# Shaping a minibinder against FliW

The binder covers a surface of the bacterial flagellar assembly factor FliW where strands and loops present hydrophobic side chains, exposed backbone and scattered charges. It is a 72-residue minibinder that meets this surface with a helix and a sheet.

Target sequence: MSDSETGAKEMIVIKSSRFGDLEVAKETLIEFPTGLIGFPKANTFIMIDHKPPFSWLQSAEDPNLAFVVIDGFEFGQAFDLKPPLGDKDCDFQPDDEYAILLIVTVRPDPRQTTANLKAPLFVNIRNRKGVQVIFDDSRYSTRHPLWTEDAAAPNAQEESPKEDSGLEGEGK

Starting binder: MSLEEEFKEEAIEYAEDFGYEVVSVELIEEDEDDEYEVRRFLLIDKDGNKYQIYILYYKDEDWFQISNLIKV

Structure prediction before any mutation:
């Protein structure tokens, strides 16, 4: 019986059109029991750190499905967003730690790169399960600019879909 | 105007923002429910490079969410 070090030896291979074959520990997987909005069968993802502040959320089921995300706590507006307590699929408890991920649409002009604040992903750190929630609040934009006075949209030119997929994944 | 045409326009416009000259757009997968529609497109540029993109349409918001292009 394992203590708190369970799953360290269980490895899985994730296929990615962008990153090739990735061998990751199963404990780094993030489950979305109901998928993402529009992708109900994409239920398992890994986070691949790439170039801060961006990470890739790569589907384990579909090598061609991946999203660029950022940490929502780096935006002041994201501090007001709360996970759905009582969600049977993700089992959020009042004292659970959670992450907020925002899906990013990358543009060649960094000032046009946006984050979807209206449909954040909540990830429960304890059990690594997540849910995407749409907030019916006009204060949160689906196309919130990432760029501010000091926004450097890193790798905007390296997010080119042509041959730039050779950047190594840092995996979680 | 047809929603199908709007989906394709979103896909082409996004790819062209990156400087790709799109010569072919093929719908390869679709899904929908009461709240959204999604389309997966195969794009081919003038050099023969192939990309996939997902475009999600939120019906209540009348808004498109565009995934990033993935070279395939």
């Amino acid at each position: 019986m394992s203590d708190s070090e369970t799953g360290a030896k269980e490895m899985i291979v994730i296929k990615s059109s962008r990153f090739g074959d990735l061998e990751v520990a199963k404990e780094t997987l993030i489950e979305f029991p109901t998928g993402l909005i529009g992708f109900p069968k994409a239920n398992t993802f890994i986070m691949i750190d790439h170039k801060p502040p961006f990470s890739w959320l790569q589907s384990a089921e579909d090598p061609n499905l991946a999203f660029v995300v950022i940490d929502g706590f780096e935006f002041g507006q994201a501090f007001d967003l709360k996970p759905p307590l009582g969600d049977k699929d993700c089992d959020f408890q009042p004292d659970d730690e959670y992450a907020i991920l925002l899906i990013v649409t990358v543009r060649p002009d960094p000032r046009q790169t946006t984050a979807n604040l209206k449909a954040p992903l909540f990830v429960n750190i304890r059990n690594r399960k997540g849910v995407q929630v749409i907030f019916d609040d006009s204060r949160y934009s689906t196309r919130h600019p990432l760029w501010t006075e000091d926004a450097a949209a890193p790798n905007a030119q390296e997010e080119s879909p042509k041959e730039d997929s050779g950047l190594e994944g840092e995996g979680k | 105007m047809s929603l199908e045409e709007e989906f394709k326009e979103e896909a082409i416009e996004y790819a062209e923002d990156f400087g790709y000259e799109v010569v072919s757009v093929e719908l390869i997968e679709e899904d929908e429910d009461d709240e959204y529609e999604v389309r997966r497109f195969l794009l081919i540029d003038k050099d023969g490079n192939k990309y996939q993109i997902y475009i999600l349409y939120y019906k209540d918001e009348d808004w498109f969410q565009i995934s990033n292009l993935i070279k395939v």

Every structure and outcome here comes from prediction, not measurement. Each round mutates the running best, initially the starting binder, and mutations carry forward only when the variant ranks higher. Mutated positions always belong to the binder, and the residues they touch belong to FliW.

## Round 1

E10→F, Y58→H and L69→E come first. Helix residue E10 grazes target R143; in the sheet, Y58 rests on I37 and I134, while L69 has no steady partner.

The variant ranks far lower. H58 keeps only I134, F10 finds no partner, E69 brushes the W56 region, and the binder shifts. Lost hydrophobic cover and a poorly accommodated charge may both contribute.

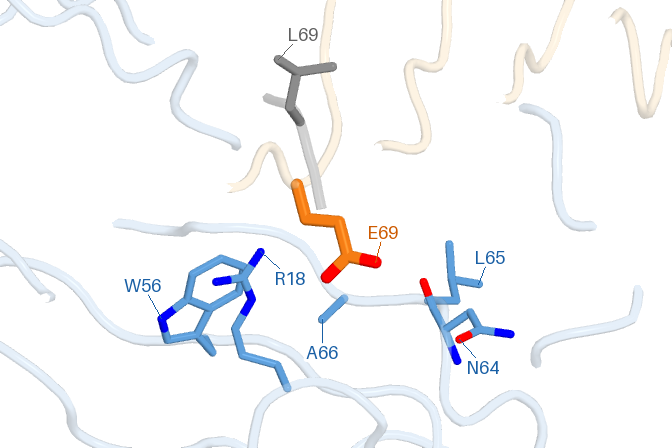
L69→E near target W56, N64 and A66, with the old binder overlaid on the new pose (old side chain gray, new orange, target blue). In every panel, a dashed line is a polar contact in that particular model; the text follows the consensus of the predictions, so the two can differ.

## Round 2

D31→N removes a charge from the first strand, where the aspartate lightly touches target P40.

The ranking is essentially unchanged. N31 donates a hydrogen bond to the backbone of target G38, which apparently adds little at this edge of the interface.

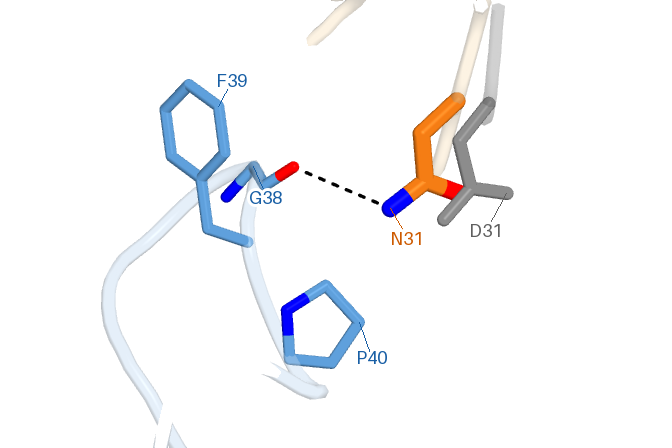
D31→N beside target G38, F39 and P40.

## Round 3

Y14→I is paired with Q65→Y. Helix residue Y14 lies against target T105, V106 and R107 and hydrogen-bonds to the V106 backbone; Q65, on the fourth strand, bonds to N116.

The pair underperforms in silico. Y65 contacts I103 and N116, but I14 only skims its site. Isoleucine lacks tyrosine's reach and hydroxyl, a plausible cost, although either mutation could be responsible.

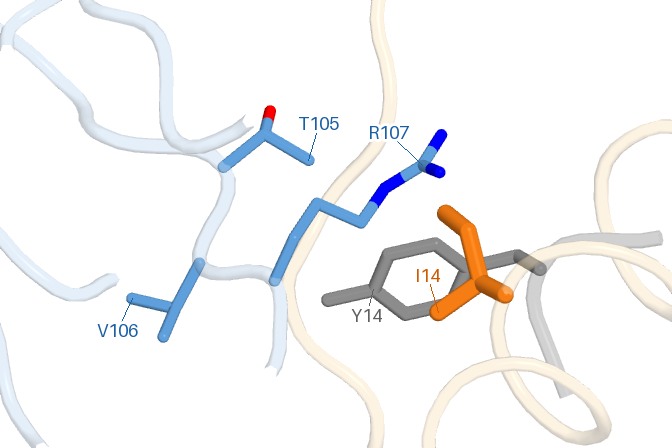
Y14→I beside target T105, V106 and R107.

## Round 4

This round combines F18→W, Y58→W and I66→V. Helix residue F18 touches target R107 and P108, Y58 covers I37 and I134, and the backbone of I66 bonds to T105.

The design ranks higher and becomes the running best. W18 additionally reaches V106, W58 adds A119, and V66 retains the backbone bond. The larger rings probably bury more nonpolar surface, though no mutation is tested alone.

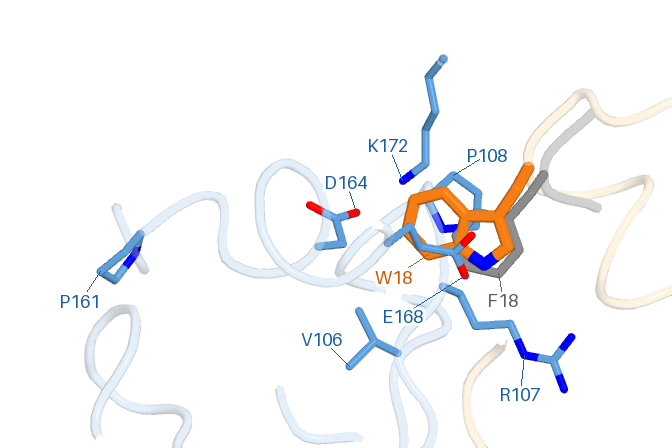
F18→W with target V106, R107 and P108.

## Round 5

W18→L, Y36→L and Y54→A each replace an aromatic ring. W18 spans target V106 to P108. In the sheet, Y36 touches I37 and G38, while Y54 contacts F39 and L65 and hydrogen-bonds to D62.

In silico, the variant underperforms by a wide margin. L18 retains only P108, L36 only I37, and A54 scarcely reaches F39. Thinner packing across several patches is the likely cause.

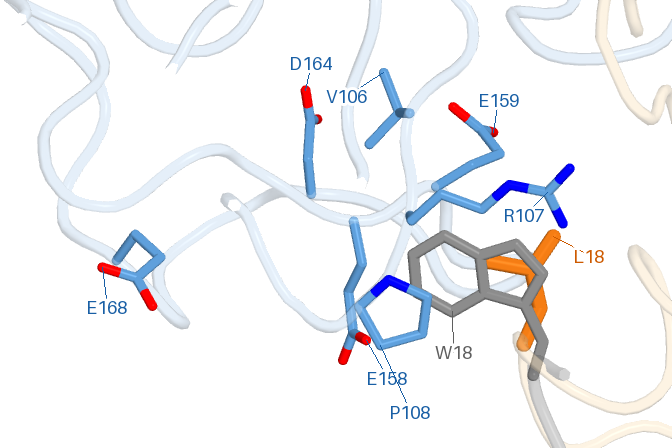
W18→L with target V106, R107 and P108.

## Round 6

Next come W18→Y, Q65→M and V72→N. W18 covers target V106 to P108, Q65 hydrogen-bonds to N116, and terminal V72 grazes S17 and N64.

This combination ranks far lower. Y18 keeps R107 and P108 but exchanges packing on V106 for a bond to its backbone. M65 touches N116 without a hydrogen bond, and N72 has no lasting contact. These modest changes may add up, but do not clearly explain so large a drop.

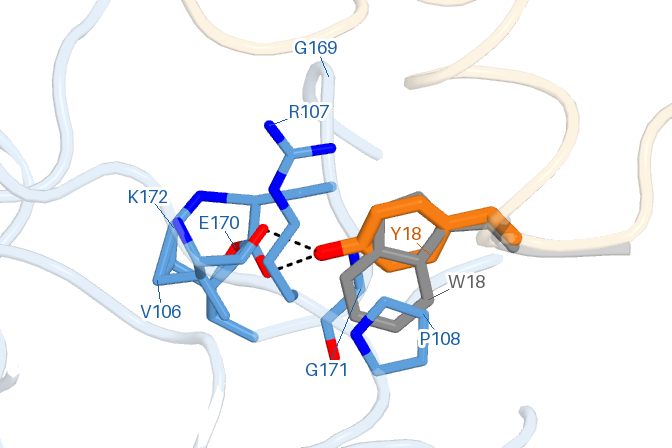
W18→Y with target V106, R107 and P108.

## Round 7

Q52→Y and L69→F alter the third and fourth strands. Q52 touches and hydrogen-bonds to target N64; L69 has no stable contact.

The pair outperforms the running best in silico and is kept. Y52 lies against N64 without the hydrogen bond, and F69 meets P161 in the target's tail, as does binder W18. Added ring packing may outweigh the lost bond.

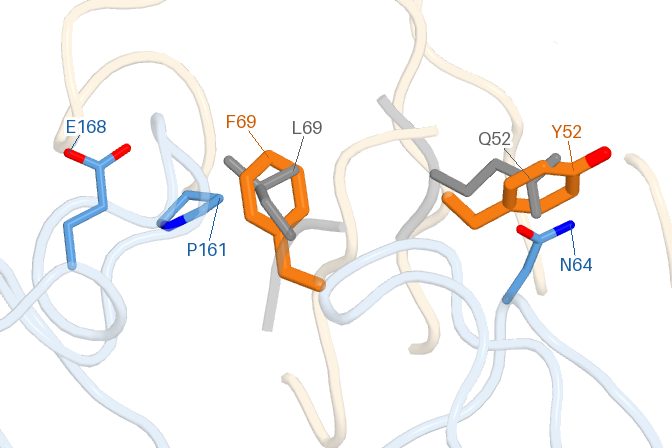
Q52→Y and L69→F with target N64, P161 and E168.

## Round 8

D31→E, L56→V and V72→I are made together. D31 currently lacks a steady partner, third-strand L56 touches target I37, and V72 just reaches N64.

The result ranks higher, so all three carry forward. E31 contacts G38 and bonds to its backbone, V56 keeps I37, and I72 settles against N64. Binder R40 also regains a salt bridge with target D62. Extra reach at the interface edges may help, but individual contributions are unresolved.

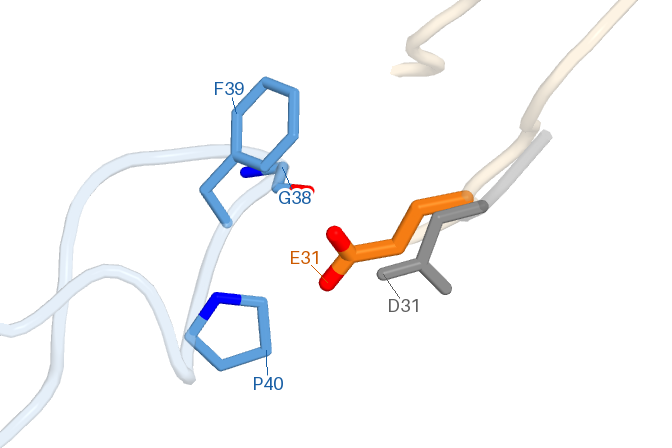
D31→E beside target G38, F39 and P40.

## Round 9

S2→T accompanies N68→R. S2, near the binder's N terminus, has no regular partner, while fourth-strand N68 rests against target F67.

The variant ranks far below the running best. T2 stays unengaged. R68 reaches W56 and A66, bonding to the latter's backbone, while binder Y54 loses its bonds to target I37 and G38. The long, charged arginine is the likelier culprit, perhaps disturbing neighboring contacts.

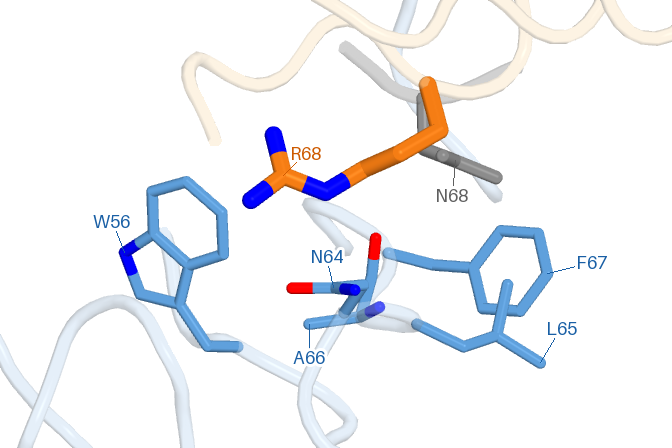
N68→R among target W56, A66 and F67.

## Round 10

Y54→W is tested alone. The tyrosine, on the third strand, contacts target G38, F39 and F67 and hydrogen-bonds to the backbone of I37 and G38.

Tryptophan ranks lower. It keeps only F39, and binder R40 and Y52 lose their contacts with target D62 and N64, respectively. Losses beyond the mutated site suggest that the larger ring hinders the sheet's fit.

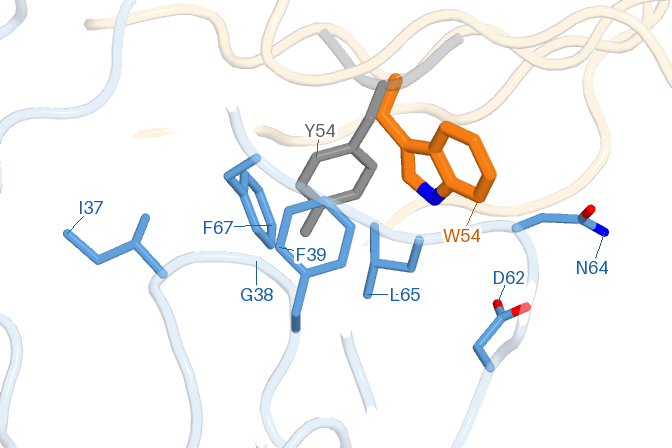
Y54→W among target I37, G38, F39 and F67.

## Round 11

D17→E lengthens a helix residue that forms a salt bridge with target R107 and touches P108.

The two designs rank about level, and aspartate stays. E17 preserves those interactions, suggesting that either acidic side chain can reach the arginine.

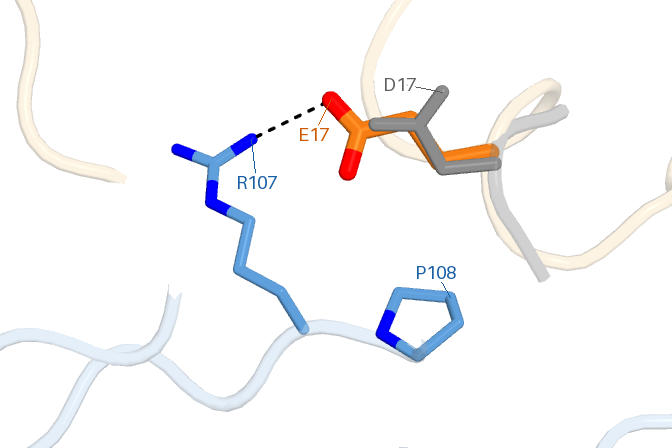
D17→E beside target R107 and P108.

## Round 12

The mutations are Y20→M, E31→Q and F69→L. E31 bonds to the backbone of target G38; neither loop residue Y20 nor F69 has a steady partner in the current model.

The ranking hardly moves. Q31 keeps the bond and adds P40, L69 meets P161, and M20 grazes K162. Binder Y54 loses its bonds to the target backbone, so gains and losses may cancel, or each may matter little.

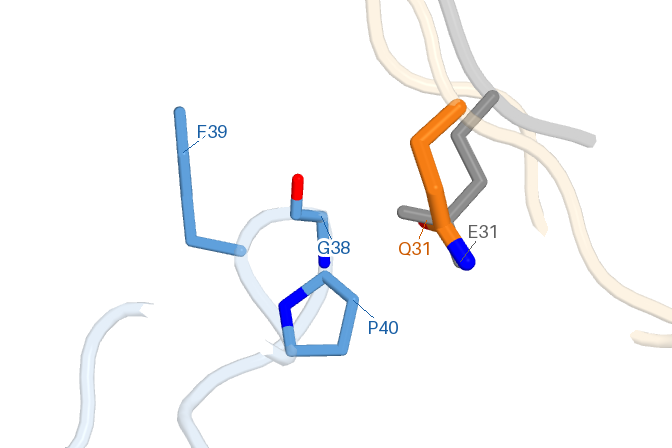
E31→Q beside target G38, F39 and P40.

## Round 13

E61→R reverses a charge in the loop before the fourth strand. The glutamate rests on target T142, hydrogen-bonding to its side chain and backbone.

This single change ranks far lower. R61 bonds to the backbone of D137 and Y140 but sits near positively charged K118, and the binder shifts. Repulsion and loss of the T142 anchor are likely reasons.

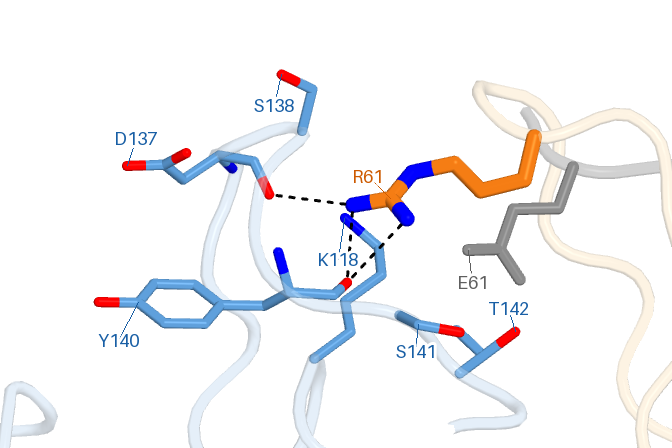
E61→R among target K118, D137, Y140 and T142.

## Round 14

Y54→S replaces the tyrosine that touches target G38, F39 and F67 and bonds to the I37 and G38 backbone.

Serine outperforms tyrosine in silico and joins the running best. S54 retains only the F39 contact, so the contacts do not explain the gain. Relief of crowding would fit tryptophan's lower rank. Alanine in round 5 came with other mutations, leaving its own effect unknown.

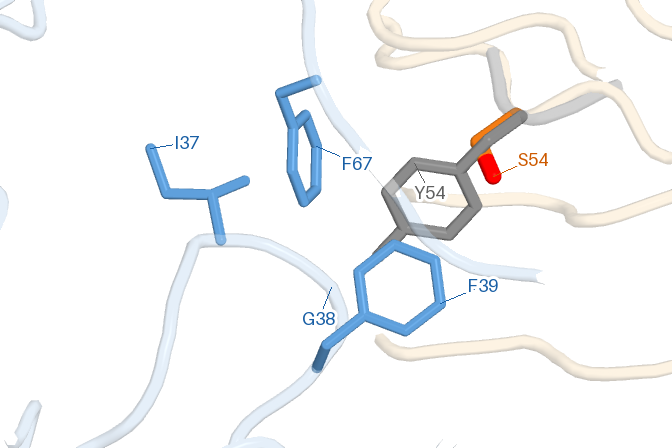
Y54→S among target I37, G38, F39 and F67.

## Round 15

D17→E, D60→K and N68→R are combined. D17 pairs with target R107, loop residue D60 pairs with K118 while lying near acidic D136, and N68 touches F67.

The design underperforms heavily in silico. E17 keeps its contacts, K60 pairs with D136, and R68 lies against F39, L65 and F67. R68 also bonds to the N64 backbone, while binder R40 loses both that bond and its bridge to target D62. Round 9 makes arginine the leading suspect, though K60 may contribute.

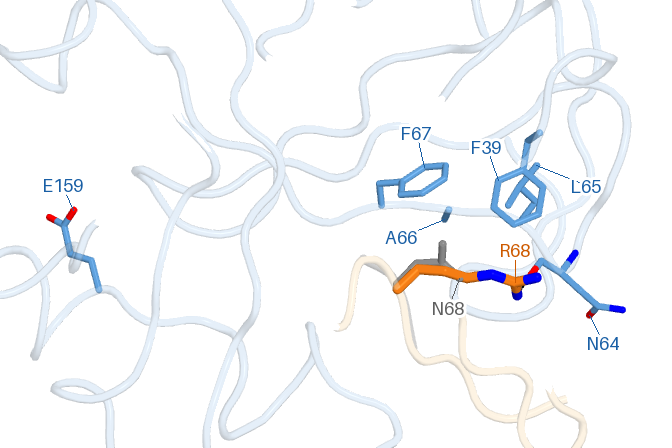
N68→R among target F39, N64, L65 and F67.

## Round 16

This round makes Y36→N, Y52→L and E61→W. Y36 covers target I37 and I134, Y52 rests on N64, and E61 hydrogen-bonds to T142.

The variant ranks much lower. N36 only skims its hydrophobic neighbors, L52 keeps N64, and W61 leaves T142 for K118, which loses its salt bridge with binder D60. Reduced hydrophobic cover and disrupted polar contacts probably share the cost.

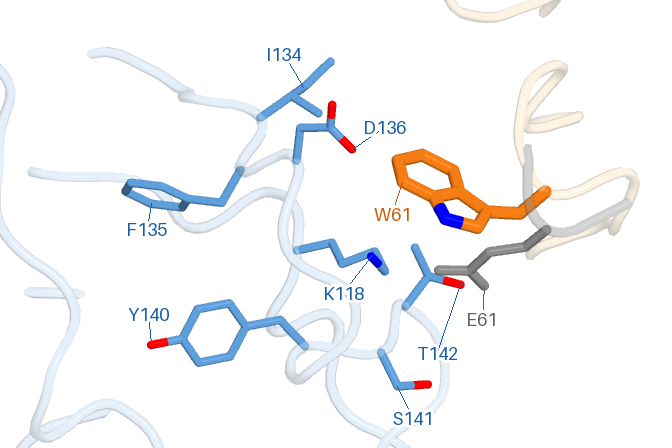
E61→W among target K118, D136 and T142.

## What FliW wants from a binder

The best design overall comes from round 14 and ranks far higher than the start. It carries F18→W, D31→E, Q52→Y, Y54→S, L56→V, Y58→W, I66→V, L69→F and V72→I.

Final binder: MSLEEEFKEEAIEYAEDWGYEVVSVELIEEEEDDEYEVRRFLLIDKDGNKYYISIVYWKDEDWFQVSNFIKI

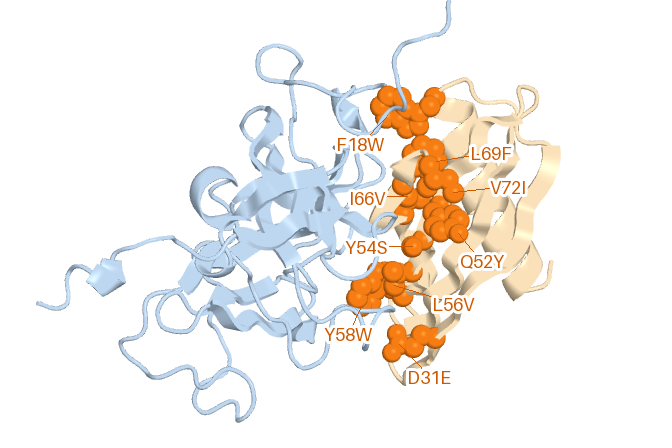
The final complex, with FliW pale blue, the binder pale orange and side chains that differ from the start as orange spheres.

The predictions favor aromatic cover on two patches: binder Y14 and W18 against the target loop from V106 to P108, and binder Y36 and W58 over target I37 and I134. Binder Y52 and I72 add packing around target N64. These preferences come from grouped mutations, so each is tentative.

Polar contacts complete the modelled interface. Either acidic residue at binder position 17 pairs with target R107, while binder E61, Q65 and the V66 backbone hydrogen-bond to target T142, N116 and T105, respectively. Binder position 31 accepts an acid or an amide.

Single mutations give the clearest guidance: the predictions favor small serine over tyrosine or tryptophan at binder position 54, and glutamate over arginine at 61. With less certainty, they favor keeping compact asparagine and avoiding arginine at 68, and they discourage shrinking the aromatic side chains over the two patches.